Biochemist: Which surface of the target does the binder cover?

Structural biologist: A mostly helical face of the PrpR N-terminal domain-containing protein from a Sinobaca species, where hydrophobic side chains lie beside charged ones. The binder is a nanobody. Every structure and binding outcome here comes from computer prediction rather than measurement.

Biochemist: Here are the sequences, numbered sequentially rather than by an antibody scheme.

Target: MIVKIGILAPYRGLEHVVLDQAAQIDGIEIEVSVTREVDALRQAALLEERGVDVLVSRGLTAETIKGSVSVPLIEIEVSGFDILRTLLLVKGTKEQARVIGFPSVCSGVSEVSKLLAFSIPYTQVNTTAETERAVQAAWEAGTSLIIGDAVTMSFAEKFGLKGIMITSGKESVAQAIQQARQIGHVLLKKNRKRRPINR

Starting nanobody: EVQLVESGGGLVQPGGSLRLSCAASGGTSGKYVIGWFRQAPGKEREFVAAIEWSSGETAYADSVKGRFTISADNSKNTAYLQMNSLKPEDTAVYYCAKLSGSFITDWGQGTLVTVSS

Backbone model:
Amino acid sequence: MIVKIGILAPYRGLEHVVLDQAAQIDGIEIEVSVTREVDALRQAALLEERGVDVLVSRGLTAETIKGSVSVPLIEIEVSGFDILRTLLLVKGTKEQARVIGFPSVCSGVSEVSKLLAFSIPYTQVNTTAETERAVQAAWEAGTSLIIGDAVTMSFAEKFGLKGIMITSGKESVAQAIQQARQIGHVLLKKNRKRRPINR
Amino acid sequence: EVQLVESGGGLVQPGGSLRLSCAASGGTSGKYVIGWFRQAPGKEREFVAAIEWSSGETAYADSVKGRFTISADNSKNTAYLQMNSLKPEDTAVYYCAKLSGSFITDWGQGTLVTVSS
Repeated sequence: MIVKIGILAPYRGLEHVVLDQAAQIDGIEIEVSVTREVDALRQAALLEERGVDVLVSRGLTAETIKGSVSVPLIEIEVSGFDILRTLLLVKGTKEQARVIGFPSVCSGVSEVSKLLAFSIPYTQVNTTAETERAVQAAWEAGTSLIIGDAVTMSFAEKFGLKGIMITSGKESVAQAIQQARQIGHVLLKKNRKRRPINR
Repeated sequence: EVQLVESGGGLVQPGGSLRLSCAASGGTSGKYVIGWFRQAPGKEREFVAAIEWSSGETAYADSVKGRFTISADNSKNTAYLQMNSLKPEDTAVYYCAKLSGSFITDWGQGTLVTVSS
């Protein structure tokens, strides 16, 4: 059985990690769309029409399509190691920096910064609109470096701020793909009458 | 739950080398991070290096980058810290730790490294 996995990647670097990790996993077929958040609903629908069994995405892109897709959606997590890697890079700068991200990312930043004996302010956001306001507020306050996801980076660029994207590494991506395969396998077994899709 | 046992500490002259080992037992292999931390007398414990077990990705504190190398041997369930070009300021008790998510879940007992003439 081959599980068809559609991946909405909010940045190109994630596509590279996905393809690299997927090549090491048997029994799957991958289609990747590098998709801005504003196009996420349309691209998710196109992938479903092409007969993917499972969708995979991350961050605000995943939040945008959650609840409007009919196949399972697996989220790629931001791990403690991903946060550690990012904060080590930020600690090496002399920039006035701020993290803008989901509560789970900000919680991880709080814990990892203690391990590094390093303090960095953060702003929790849950939506694209909150993210834009947070980046604008940071710009007005004289912040020079924004840390966050792809949506946060897009707003930082609009205000001419430097950005460091919190990226998902190999383990987080591999876990998501393995989980998507496992779920898709269960669904394909339950739906053995699934017809070939004319594509 | 994992039990972590460090070894390889000792007395070494400046410019010398040591390799520390962190043997893990009682846990499952898989997705976790092994980190090395150190604590000099009268100072706070500080991060040294980490390895993400499943991917082999590594990270280093700036103070040790280029001198220390973290690695893992899955067959022995052991992480290593190769310490080269040692300086007196590297003198500390070195602890390995397991991270799950963003939290340390287990600490080793520590191994003393002394860099002195």

Trial 1 makes I51V+E57D+F103P in the nanobody. What do the original residues touch?

Structural biologist: In CDR2, I51 grazes the target's F81, while E57 rests on it and forms a salt bridge with target R85. In CDR3, F103 meets target E111. The trial is predicted to impair binding greatly, leaving no reliable pose. A shortened acid or a backbone-constraining proline could be responsible.

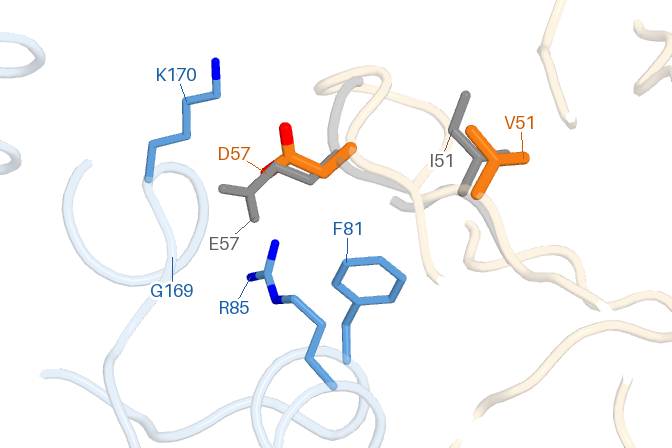
E57D and I51V near target F81 and R85, with old side chains gray, new ones orange and target residues blue. Each close-up shows one of several predicted models, with close polar atoms joined by dashes; the text counts only contacts that most of the models share.

Biochemist: What about S55N+F103N in trial 2?

Structural biologist: S55 skims the target's K170 and E171, and F103 lies against its E111. Binding is predicted to be much impaired. The asparagines only brush the target's glutamates, and binder E52 loses contact with E171. Removing the ring at 103 may cost useful packing.

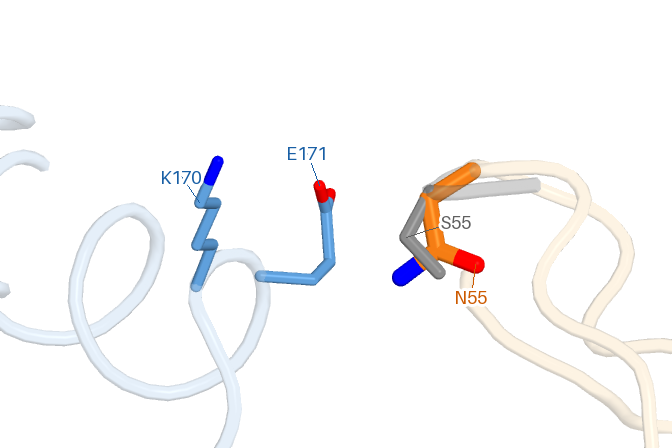
S55N beside target K170 and E171.

Biochemist: Trial 3 is E52R+G101S+S102I.

Structural biologist: E52 contacts the target's F81 and sits near the like charge of its E171. G101 grazes target G80, and S102 meets target G108. These replacements are predicted to impair binding severely, and no dependable pose emerges. Arginine might seem to suit a neighbouring acid, but all three residues grow, so crowding is possible.

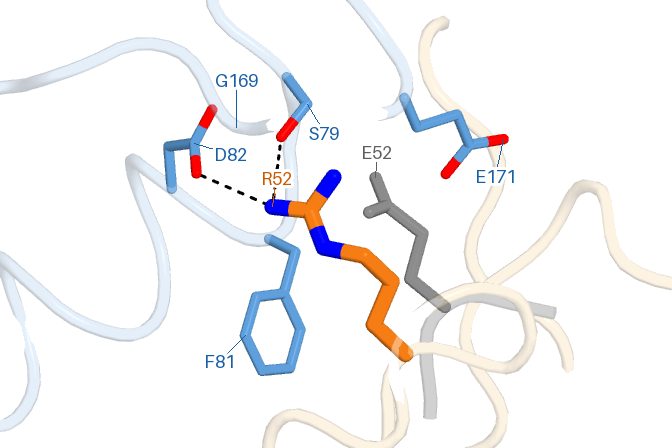
E52R near target F81, D82 and E171.

Biochemist: And A50T+A59V in trial 4?

Structural biologist: A50 lightly touches the target's F81 and L84, and A59 leans on F81. The pair is predicted to impair binding heavily, with the nanobody's placement uncertain. Both new side chains branch next to the backbone, which may fit poorly here.

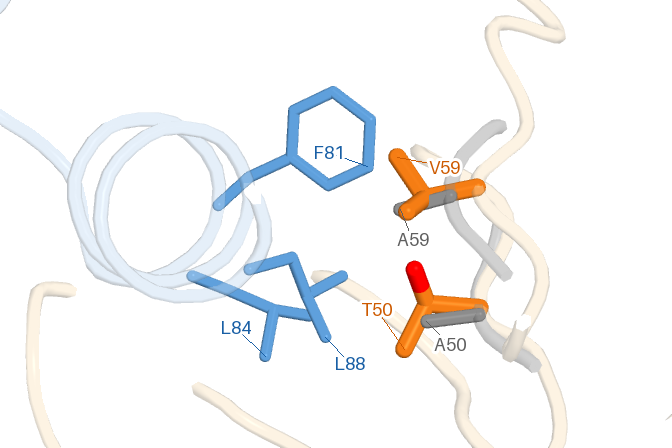
A59V and A50T near target F81, L84 and L88.

Biochemist: What happens in trial 5, S55T+F103W?

Structural biologist: S55 again starts at the edge of target K170 and E171, and F103 against target E111. This is predicted to impair binding, though less drastically. T55 settles on E171, and W103 spreads across the target's S79, G80, I83, G108, E111 and V112. At target L115, binder I104 loses contact and W107 gains it. The large ring may displace CDR3, offsetting the surface it covers.

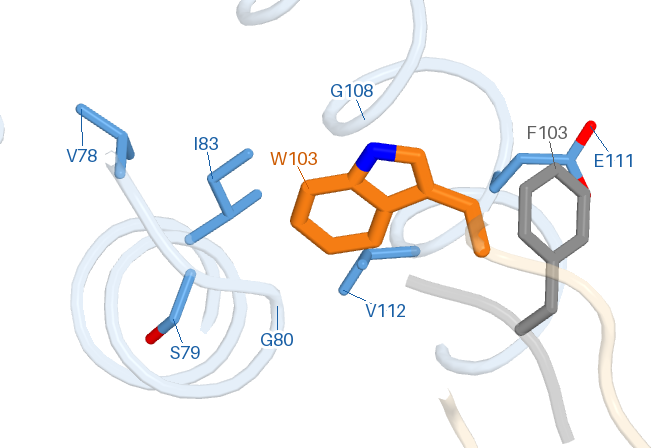
F103W among target G80, I83, G108, E111 and V112.

Biochemist: Trial 6 brings A50S+T58M+I104V.

Structural biologist: A50 and T58 both graze target F81, A50 also skims target L84, and I104 rests against target L115. Together the replacements are predicted to impair binding sharply. Without a trustworthy pose, contacts cannot explain why. The starting nanobody remains the working design.

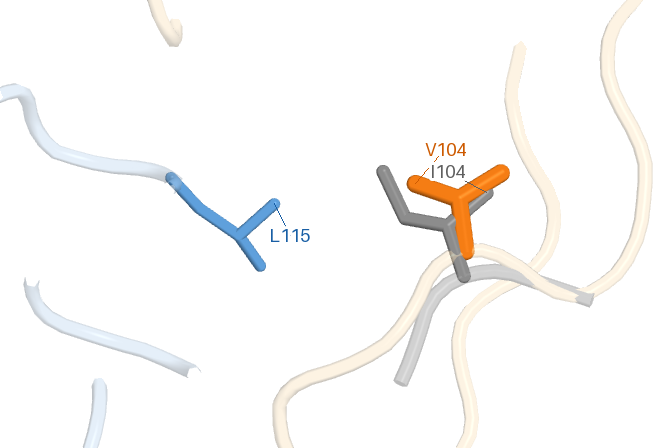
I104V beside target L115, with the variant overlaid on the earlier design's pose.

Biochemist: How does K31S+F103H fare in trial 7?

Structural biologist: K31, in CDR1, lies along the target's E171 and Q175, and F103 along its E111. The pair is predicted to improve binding and becomes the working design. S31 hydrogen-bonds to E171, H103 keeps a ring against E111, and binder E52 is no longer close to E171's charge. Compact polar groups plausibly suit these acids, though either replacement could supply the gain.

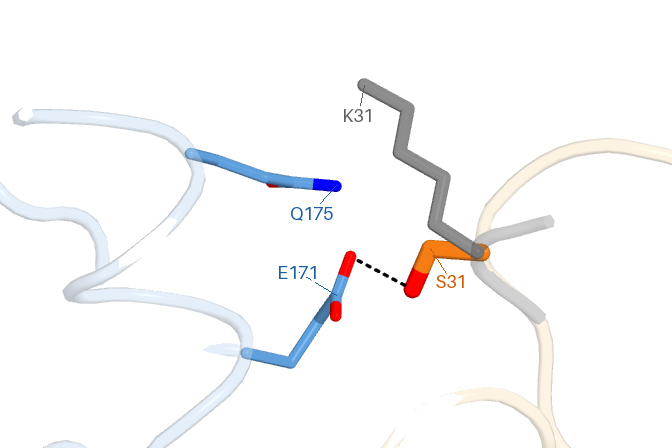
K31S beside target E171 and Q175.

Biochemist: Next is trial 8, V33I+L99I+I104V.

Structural biologist: V33 touches the target's F81. L99 now only brushes target L115, while I104 sits against it. This set is predicted to improve binding, and all three carry forward. Each keeps the same partner, so the contacts offer no explanation, although subtler hydrophobic fit might. I104V also appeared in trial 6, showing how little a group's result says about one member.

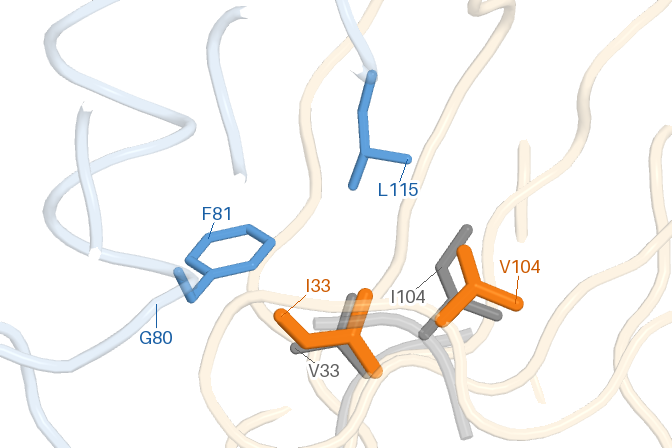
V33I and I104V near target F81 and L115.

Biochemist: What about I33M+E57F+T58W in trial 9?

Structural biologist: All three original residues touch target F81, T58 only faintly, and E57 also pairs with target R85. The combination is predicted to impair binding greatly and yields no credible pose. Neighbouring aromatics may crowd CDR2, and phenylalanine cannot make glutamate's polar bonds.

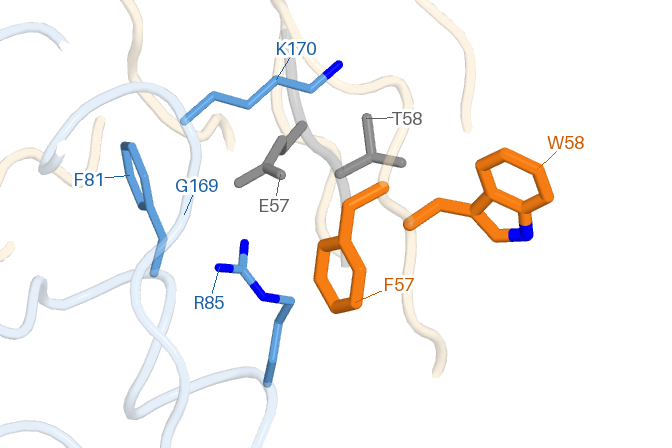
E57F and T58W near target F81, R85 and K170.

Biochemist: Trial 10 tries S31K+E52F+S102L.

Structural biologist: In the working design, S31 now just grazes target E171, E52 touches target F81 and E171, and S102 meets target G108 and E111. Binding is predicted to be strongly impaired. K31 only skims the target's E171 and Q175, F52 keeps the same partners, and L102 adds target G80. Those contacts do not explain the drop.

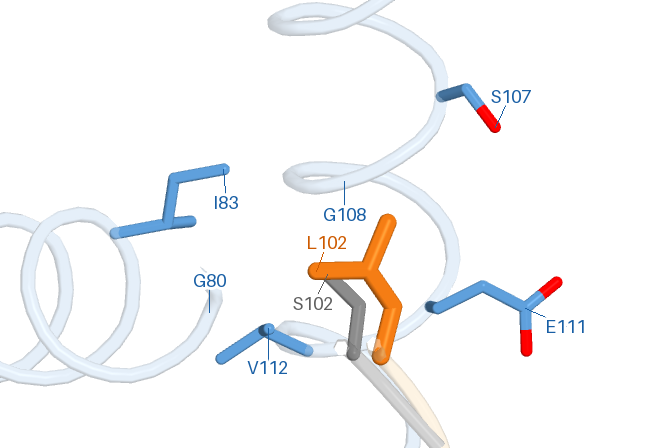
S102L near target G80, G108 and E111.

Biochemist: And trial 11, S31L+E52N+V104T?

Structural biologist: S31 brushes target E171, E52 spans target F81 and E171, and V104 covers target L115. These replacements are predicted to impair binding by a wide margin. L31 rests on E171 and N52 hydrogen-bonds to it, but binder S54 loses its own bond there. T104 leaves L115 as binder W107 moves in, and binder S102 loses its contacts. A polar residue at 104 may anchor CDR3 poorly.

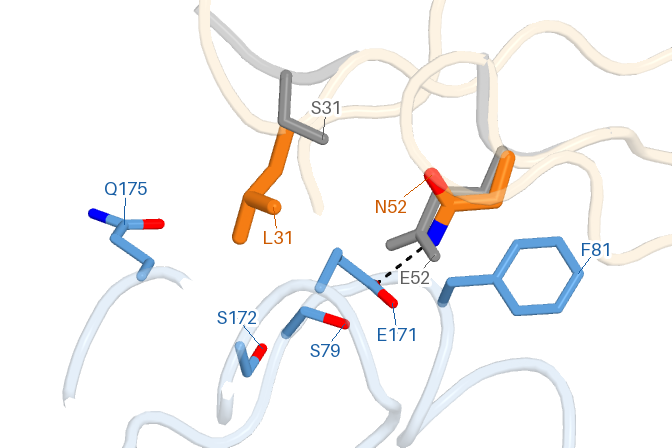
E52N and S31L near target F81, E171 and Q175.

Biochemist: Trial 12 combines S31H+A50L+E52I.

Structural biologist: S31 is at the edge of target E171, A50 skims target F81 and L84, and E52 contacts F81 and E171. The trial is predicted to impair binding severely, with no settled pose. Leucine may be too big for position 50, although serine and threonine also came in losing sets.

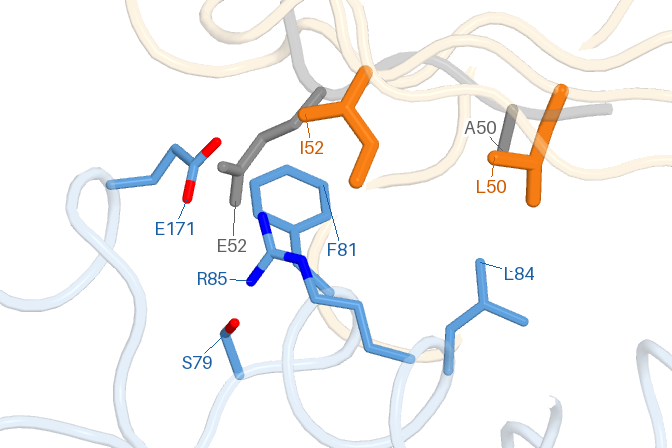
E52I and A50L near target F81, L84 and E171.

Biochemist: What does T28L+A59L+S102F do in trial 13?

Structural biologist: T28 has no stable target contact, A59 meets target F81, and S102 touches target G108 and E111. The set is predicted to improve binding and becomes the working design. L28 still has no lasting partner, but L59 reaches the target's F81, L84, R85 and L88, and F102 covers its S79, G80, I83, G108, E111 and V112. Binder S31 gains a hydrogen bond to target Q175 and H103 rests on E111, while E57 loses its salt bridge. Added hydrophobic burial probably outweighs that loss, with the target's glycines leaving room for a ring.

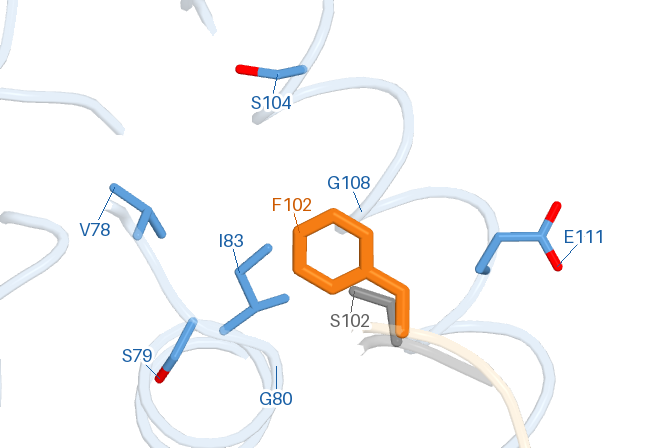
S102F among target G80, I83, G108 and E111.

Biochemist: Trial 14 is E52D+E57L+F102I.

Structural biologist: E52 touches target F81 and is again near target E171's charge. E57 contacts F81 and target K170, hydrogen-bonding to the latter's backbone, and F102 fills the patch just described. The changes are predicted to impair binding substantially. D52 retains the like-charge pairing, L57 loses K170, I102 keeps only target G108 and E111, and binder S31 loses its bond to E171. Reduced burial and lost hydrogen bonds probably both matter.

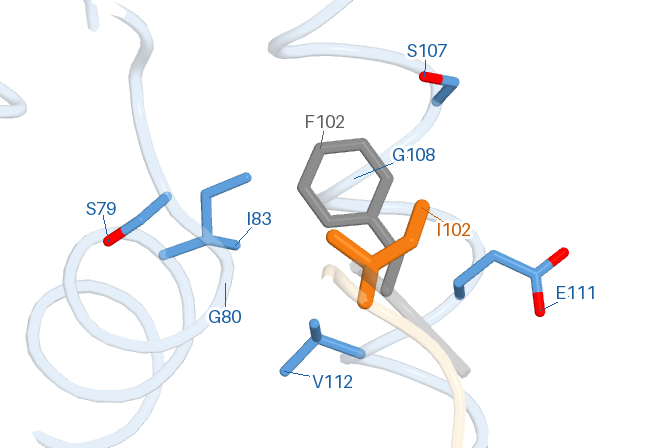
F102I near target G80, I83, G108 and E111.

Biochemist: How about E52A+L59F+V104K in trial 15?

Structural biologist: E52 lies against target F81 and E171, L59 against target F81, L84, R85 and L88, and V104 against target L115. Binding is predicted to be badly impaired, and the pose is unreliable. Lysine puts a charge where a hydrophobic contact was, and a rigid ring may fit position 59 poorly.

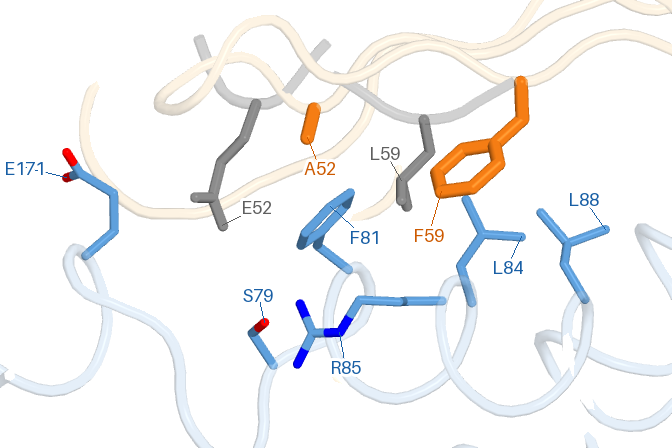
L59F and E52A near target F81, L84, L88 and E171.

Biochemist: And S31T+S54K+L59Y in trial 16?

Structural biologist: S31 hydrogen-bonds to target E171 and Q175, S54 bonds to E171, and L59 spans target F81, L84, R85 and L88. This is predicted to impair binding greatly. T31 preserves its bonds, but K54 touches E171 without one, Y59 misses L84, and binder W107 meets target L115. An opposite charge apparently cannot make up for the lost fit.

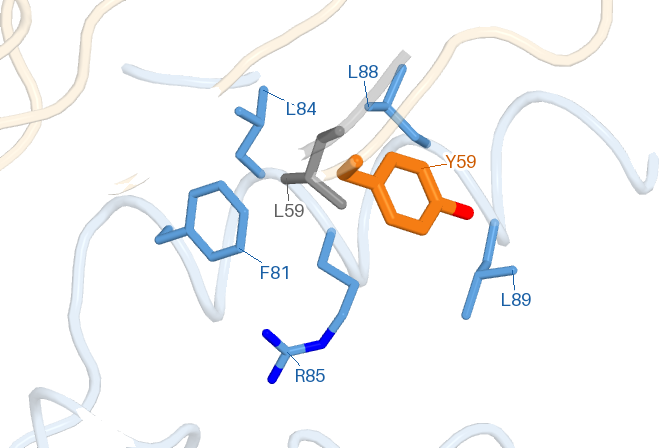
L59Y near target F81, L84, R85 and L88.

Biochemist: Which design is best overall?

Structural biologist: The one from trial 13, carrying T28L+K31S+V33I+A59L+L99I+S102F+F103H+I104V. It is predicted to bind far better than the start, with a confidently modelled interface.

Its sequence: EVQLVESGGGLVQPGGSLRLSCAASGGLSGSYIIGWFRQAPGKEREFVAAIEWSSGETLYADSVKGRFTISADNSKNTAYLQMNSLKPEDTAVYYCAKISGFHVTDWGQGTLVTVSS

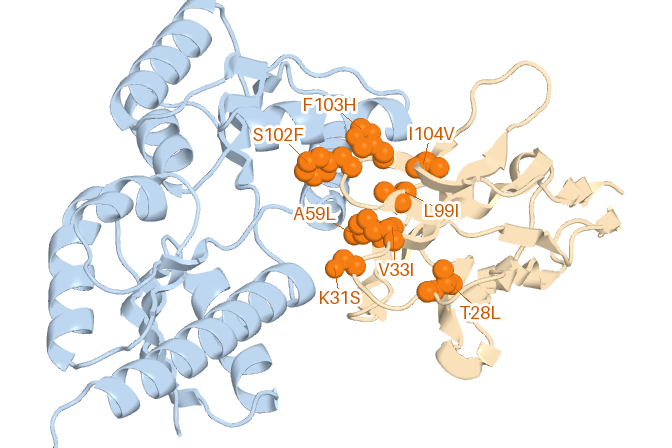
The final complex, with the target pale blue, the nanobody pale orange and side chains that differ from the start as orange spheres.

Biochemist: So what does this target want from a binder?

Structural biologist: The predictions favor a hydrophobic centre with a polar rim. Binder I33 and L59 meet target F81, and L59 joins framework F47 on target L84 and L88. Framework F37 and aliphatic residues at 99 and 104 surround target L115. Phenylalanine at 102 covers the patch around target G80 and G108. At the rim, binder serines 31 and 54 hydrogen-bond to target E171, histidine 103 to target E111, and glutamate 57 to the backbone of target K170.

The predictions also favor keeping binder A50, E57 and E52, despite E52's acidic neighbour. They disfavor aromatics at 59, polar or charged residues at 104, and tryptophan at 103. Because replacements always came in groups, these preferences are inferences rather than isolated effects.